The target is an FeS cluster biogenesis domain-containing protein from Bacillaceae.

Target sequence: MKLRITEEAKQQLEQIQDPERPLIRLFYDTEGCGCGVNGLPTIRLEKEERPTDRKVENEDYSVIIDDQQATFFKKDMKLDFMRGTFRLSSPDGILNPIIPIKDVKEGATV

Starting minibinder sequence: SGRNLRRVDRAVEKLERFVNVFDEVVDNGDKELFRQLGGVRIQTLLLFRNLRRFIKRLIKKARGASRRFLKRKLKKAKRLRRRFIRTLARN

Predicted complex (target, then binder):
């Protein structure tokens, strides 16, 4: 599993980087429902790995994903930044066209 | 429970941020977005539907302030869905 991060996305990630949350987590956001609501693939900044995480290949960043969530993502992916928002895509199409900066900065709570 | 109220609050907040950014991207004429919206449109509408169903189930069990809070969030989720659909229809 590999994530390419474009130069535009790197510049934005560096603007929002947080020493307390050095990891980038790919996750399928089902928060706020707890009932099997289908979410969207997204990213967030994260403090630490969990035992169930696997690494996602990237040369510049530490990128992680929960092993059970990997099925919602693709083998090859791209994170871009355009028009004030992040976009996650694959060769097969867009996975999430709009990932607001605030969603990336505000990590998981409870 | 308090956990479920926080989950509803965060879910509505995240959807609101999504819709706000979506409105801005559409208003700026992002043609690549429209070309590839197919499955993402459906997934986003499913999120609204499933969130609405979840909130309604919680309302049935809730009382007092918790029930009022959930009803406010249900109304907001409905407004956000209407905004999303209206923005899609403008293009």
């Amino acid at each position: 599993m590999k994530l390419r991060i474009t130069e535009e996305a790197k510049q934005q990630l560096e603007q929002i980087q947080d020493p307390e949350r050095p990891l980038i987590r790919l996750f399928y956001d089902t928060e706020g429902c707890g009932c099997g609501v289908n979410g969207l693939p997204t990213i967030r900044l994260e403090k630490e790995e969990r035992p169930t995480d696997r690494k996602v290949e990237n040369e510049d960043y530490s990128v992680i994903i929960d092993d059970q969530q990997a099925t919602f993502f693709k083998k090859d992916m791209k994170l871009d930044f355009m028009r004030g928002t992040f976009r996650l895509s694959s060769p097969d199409g867009i996975l999430n066209p709009i990932i607001p900066i605030k969603d990336v900065k505000e990590g998981a709570t409870v | 429970s308090g956990r479920n109220l926080r989950r509803v609050d965060r879910a509505v907040e995240k959807l609101e941020r999504f819709v706000n950014v979506f409105d801005e991207v559409v208003d700026n004429g992002d043609k690549e977005l429209f070309r590839q919206l197919g499955g993402v449109r459906i997934q986003t509408l499913l999120l609204f539907r499933n969130l609405r169903r979840f909130i309604k189930r919680l309302i049935k069990k809730a009382r007092g302030a918790s029930r009022r809070f959930l009803k406010r969030k249900l109304k907001k989720a409905k407004r956000l869905r209407r905004r999303f659909i209206r923005t899609l229809a403008r293009n």

Every structure here is a computed model of target and binder together, and every outcome is a prediction rather than a measurement.

The starting binder is our template, the best design so far, against which changes are judged. Its Q43, in helix 2, has no assignable target partner because the binder's placement is uncertain. Is Q43->T bad news for binding?

Prediction: Yes, modeled binding suffers. Threonine is shorter and less comfortable in a helix, but placement stays uncertain, so contacts cannot explain the decline.

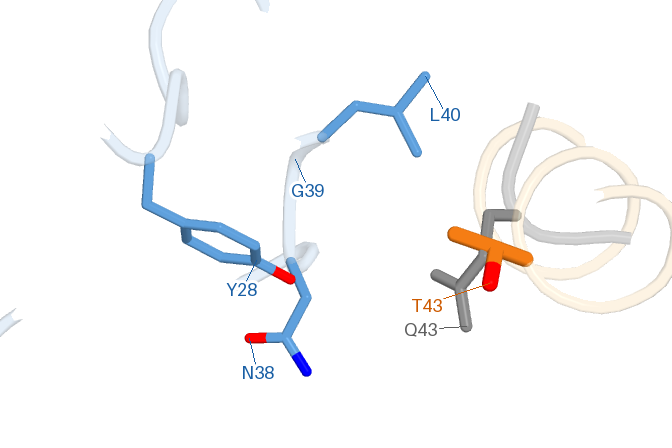
Q43->T beside target Y28, N38, G39 and L40, with the old side chain gray, the new one orange and the target's residues blue. Here and below, any dashes link polar atoms that lie close in one sampled model; the discussion ignores those that don't recur across predictions.

Binder A11 in helix 1 and L47 in helix 2 also lack dependable contacts. What verdict would you give A11->Q with L47->F?

Prediction: Unfavorable; expected binding goes down. Both changes add bulk, but their effects cannot be separated, and neither is kept.

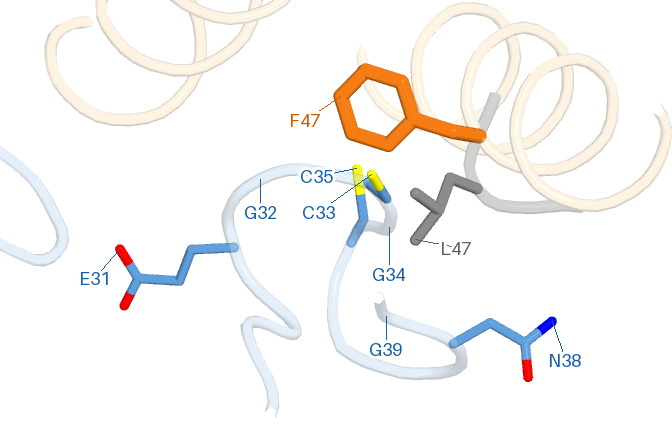
L47->F near target residues E31 through C35, N38 and G39.

The template's R17 sits in helix 1 and its D30 in a loop, their partners unknown. True or false: with R17->H and D30->N, the design no longer binds as well as the template.

Prediction: True, it is predicted to bind less well. Two charged side chains become largely neutral, and the binder still finds no definite position.

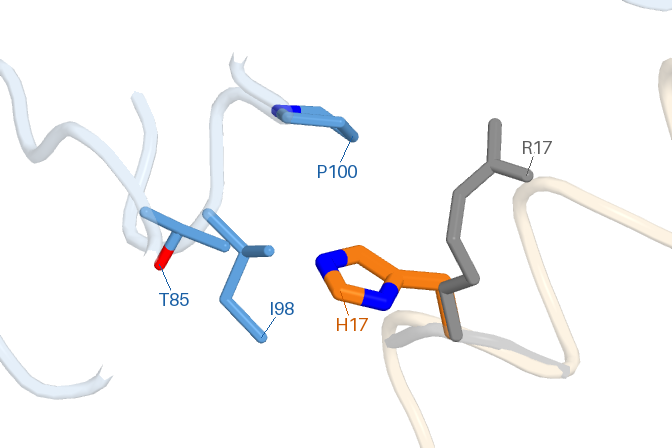
R17->H near target T85, I98 and P100, with the old binder laid over the new pose.

Neither R6 in the binder's helix 1 nor R57 in helix 2 has established contacts. Is the design with R6->M and R57->K a stronger or weaker binder than the template?

Prediction: Neither; computed binding is about on par. The complex remains poorly defined, and the template stays.

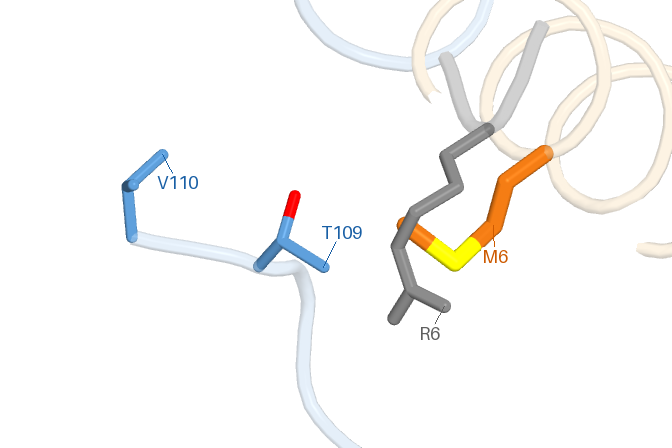
R6->M beside target T109 and V110.

Suppose someone swaps in R7->N in helix 1, where the arginine has no reliably located partner. Would that be an upgrade?

Prediction: No, a predicted downgrade. Asparagine drops the positive charge and favors helices less, though the model is too uncertain to show whether either matters.

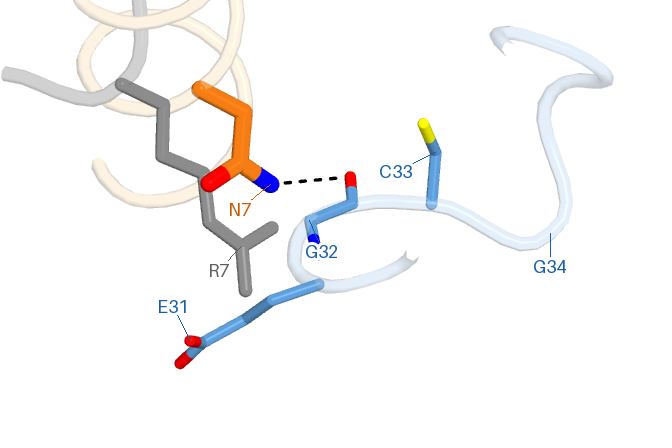
R7->N beside target E31, G32, C33 and G34.

Binder Q36 and F54 both lie in helix 2, with unresolved contacts. Frankly, is Q36->Y with F54->M bad news?

Prediction: Yes, binding is expected to suffer. One site gains an aromatic ring and the other loses one, but no trustworthy interface emerges to explain the result.

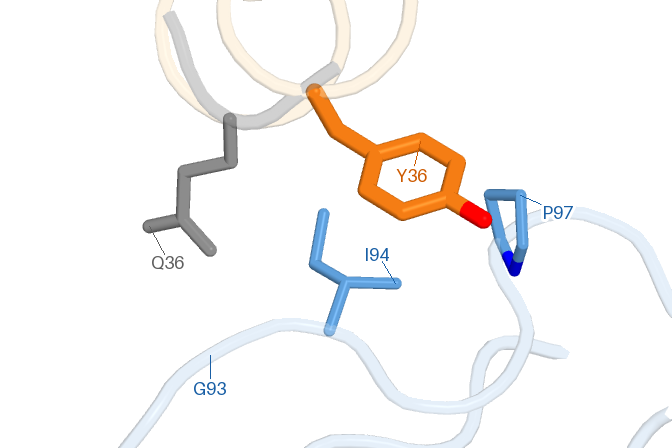
Q36->Y near target G93, I94 and P97.

What the template's R7 and V25 touch from helix 1 is unclear. What is your verdict on R7->L with V25->S?

Prediction: Unfavorable; modeled binding falls. This is another decline on replacing R7, which may mean the arginine is useful, although V25->S could also be responsible.

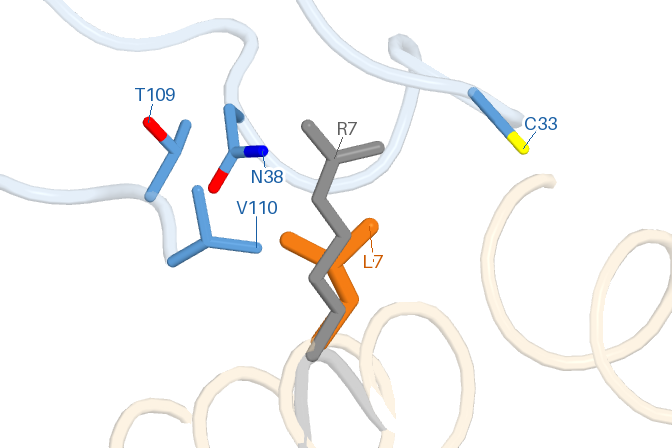
R7->L with target C33, N38, T109 and V110, the old binder superimposed on the new pose.

Binder S66, in helix 3, has no known target partner. True or false: S66->A leaves the design binding less well than the template.

Prediction: True, computed binding weakens. Alanine usually suits a helix, and there are no dependable contacts to account for the loss.

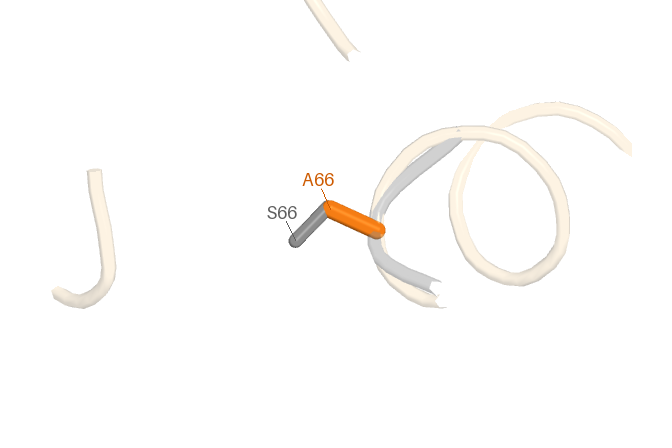
S66->A, with the old binder laid over the new pose and no target residue near enough to draw.

The template's R17 and V21 lie about a turn apart in helix 1, their contacts undetermined. Do R17->K and V21->K make a stronger or weaker binder?

Prediction: Weaker, in the model. Putting a charge in place of hydrophobic valine is the more drastic change, but the cause stays open. The starting binder remains the template.

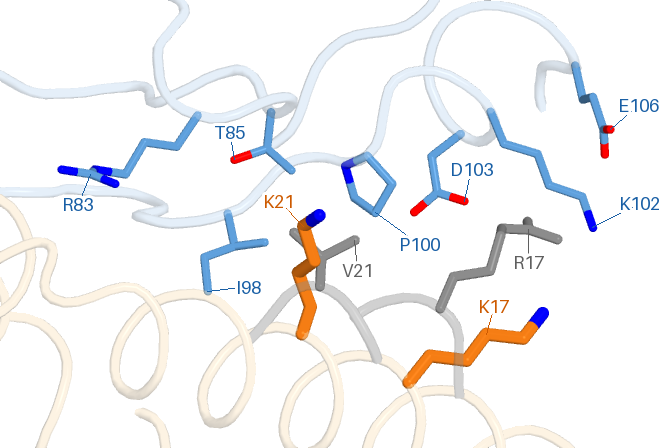
R17->K and V21->K near target residues including R83, I98, P100, K102 and D103.

Binder L45 and N50, in helix 2, have no contacts that can be trusted. Suppose someone swaps in L45->F and N50->V. Would that be an upgrade?

Prediction: Yes, a large predicted upgrade, and this design becomes the template. The binder now takes a well-defined position, with V50 against target C35 and N38, while F45 makes no lasting target contact. Valine may offer that target loop a compact nonpolar surface, and phenylalanine may help the binder's own packing, but neither can be credited alone.

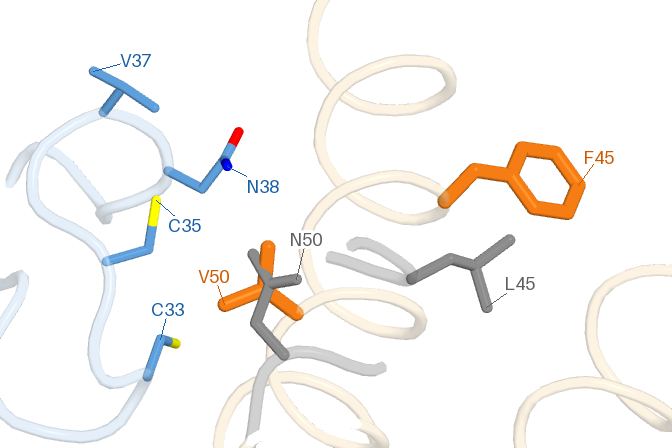
N50->V and L45->F with target C33, C35, V37 and N38.

In the template's helix 2, Q36 rests against target I94, and their backbones share a hydrogen bond. Binder Q43 hydrogen-bonds to the backbone of target G39. Is Q36->W with Q43->R bad news?

Prediction: Yes, expected binding suffers badly, and the changes are dropped. The binder loses its defined position, perhaps because one or both larger side chains keep it from approaching the target's backbone closely.

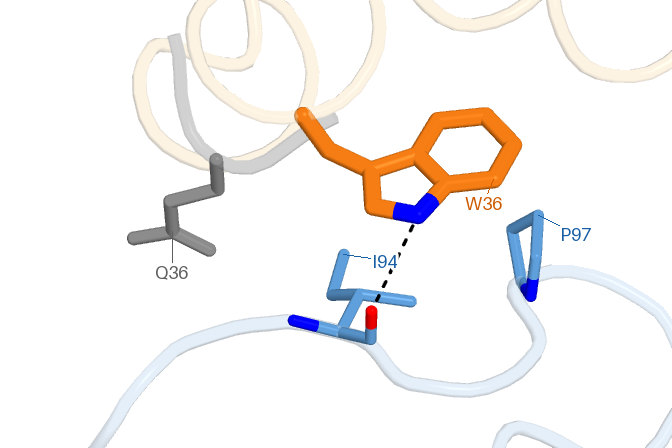
Q36->W beside target I94 and P97.

Binder F18, in helix 1, lies against a hydrophobic patch formed by target L40, P97 and I98. What verdict would you give F18->L?

Prediction: Very favorable; modeled binding rises sharply, making this the new template. L18 still touches target L40 and P97 but no longer I98. Elsewhere, binder R7 loses a salt bridge to target E31, binder K14 leaves target L40, and binder Q43 loses its bond to target G39. Lost contacts hardly explain a gain, but the smaller leucine may fit this patch better than a rigid ring.

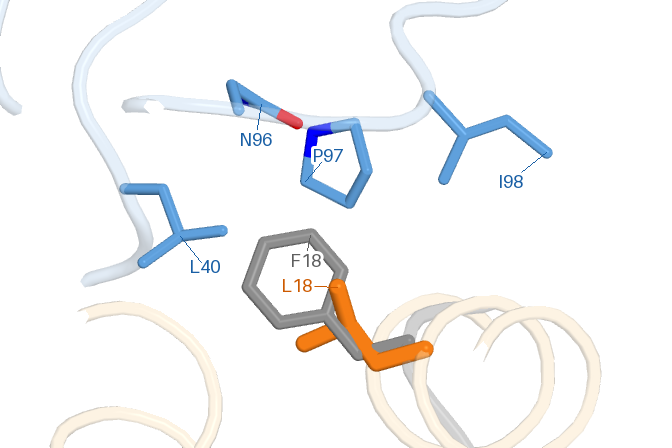
F18->L among target L40, N96, P97 and I98.

The template's E24, in helix 1, forms a salt bridge with target R83, while its Q36 keeps the packing and backbone bond with target I94. True or false: with E24->W and Q36->M, the design no longer binds as well.

Prediction: True, predicted binding is far poorer, and the template stands. The binder's placement becomes uncertain again. Tryptophan cannot replace the charge pairing, which is a plausible cause, but the loss of Q36 could matter too.

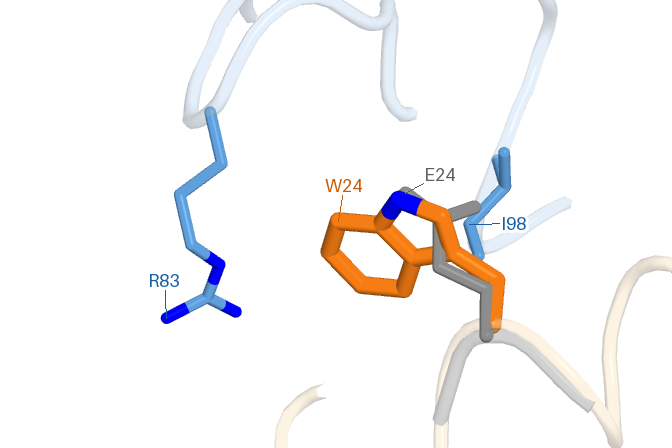
E24->W near target R83 and I98, with the old binder overlaid on the new pose.

Binder A11 in helix 1 has no consistent target contact, and F54 in helix 2 touches target C35. Is the design with A11->M and F54->W stronger or weaker than the template?

Prediction: Neither; expected binding is about level, so the changes are not kept. M11 still has no regular partner, W54 meets target G32 and C33 instead of C35, and binder V50 picks up target C33. This glycine-rich target loop may be pliable enough to accept either aromatic side chain.

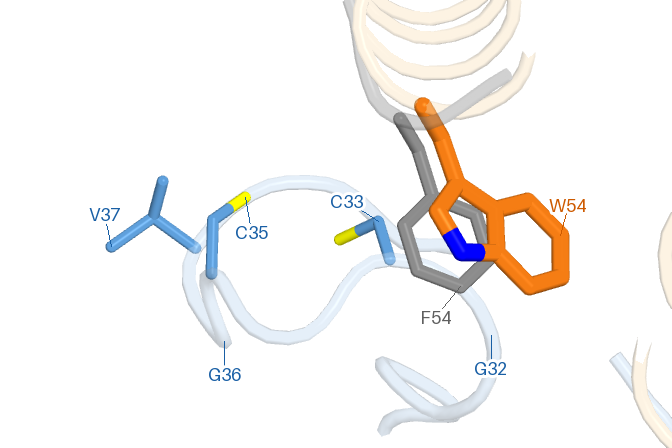
F54->W beside target G32, C33, C35, G36 and V37.

In helix 2, the template's V50 touches target G36, while its L51 has no persistent partner. Suppose someone swaps in V50->D and L51->W. Would that be an upgrade?

Prediction: Yes, a computed upgrade, and both changes enter the template. D50 sits against target C35 and N38 and hydrogen-bonds to the latter, while W51 reaches target E31 and C33. Binder R10 and K14 gain salt bridges to target E31, with K14 also packing against it. Aspartate's ability to accept a hydrogen bond and tryptophan's broad ring may together secure the loop, though their shares are unknown.

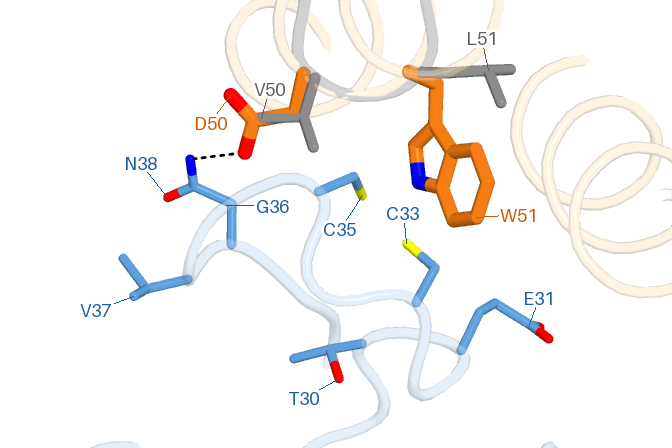
V50->D and L51->W with target residues including E31, C33, C35 and N38.

In helix 1, binder A11 now just grazes target E31, and binder L18 rests on target L40 and P97. Honestly, is A11->T with L18->F bad news?

Prediction: Yes, modeled binding drops steeply, and neither change is kept. T11 touches target G32, and F18 contacts target L40, N96, P97 and I98. Binder K14 stops packing against target E31 and binder Q43 loses a hydrogen bond to target Y28, although binder R17 escapes the like charge of target K102. Given the earlier isolated change at position 18, phenylalanine is the likelier culprit despite its wider reach, but threonine may contribute.

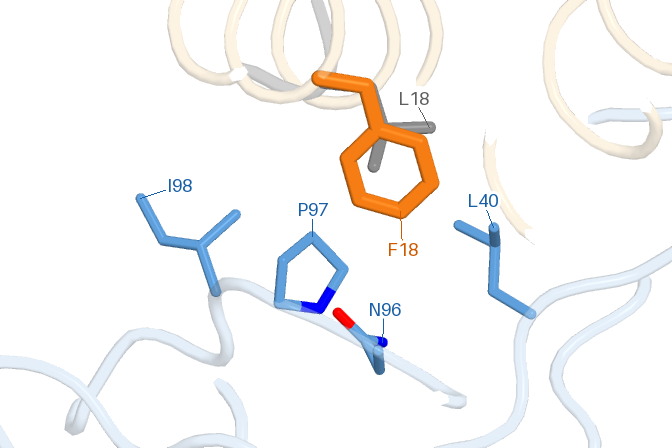
L18->F among target L40, N96, P97 and I98.

The best design overall carries F18->L, L45->F, N50->D and L51->W. It has a confidently modeled interface and is predicted to bind far better than the start.

Final sequence: SGRNLRRVDRAVEKLERLVNVFDEVVDNGDKELFRQLGGVRIQTFLLFRDWRRFIKRLIKKARGASRRFLKRKLKKAKRLRRRFIRTLARN

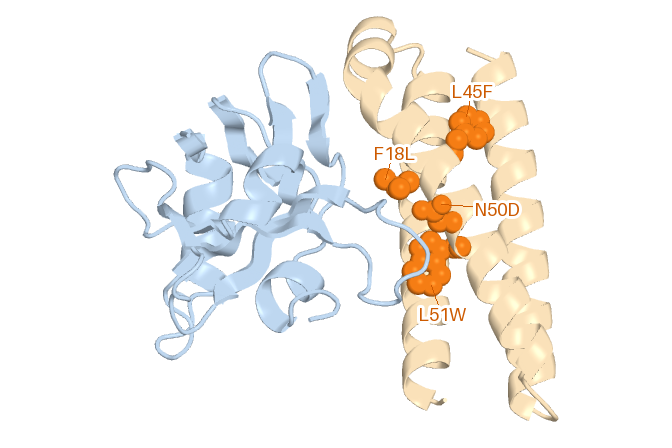
The whole final complex, with the target pale blue, the binder pale orange and side chains that differ from the start as orange spheres.

Against this target, the predictions favor a binder that presents aliphatic side chains from helices 1 and 2. Binder L18, V21, L37, V40 and L47 together cover target L40, I94, P97 and I98. The clearest preference is leucine over phenylalanine at 18.

Along the target loop from E31 to N38, they favor aspartate at binder position 50 paired with tryptophan at 51, supported by L46 and an aromatic residue at 54. Binder F45 belongs to a strongly favored pair of changes, but its own role is unresolved.

Polar residues complete the modeled interface. Binder Q36 bonds backbone to backbone with target I94, and binder Q43 hydrogen-bonds to target Y28 and G39. The binder's basic R7, R10 and K14 gather around target E31, and salt bridges join binder E13, K14, R17 and E24 to target K102, D29, D103 and R83, respectively.

The predictions discourage bulkier replacements for binder Q36 and Q43, loss of the acid at 24 and lysine at 21, although each is tried only alongside another change. R7->N, Q43->T and S66->A each fare worse alone, in complexes of uncertain geometry. Above all, the predictions discourage adding bulk just to touch more of the target: at the hydrophobic patch, they favor the smaller leucine.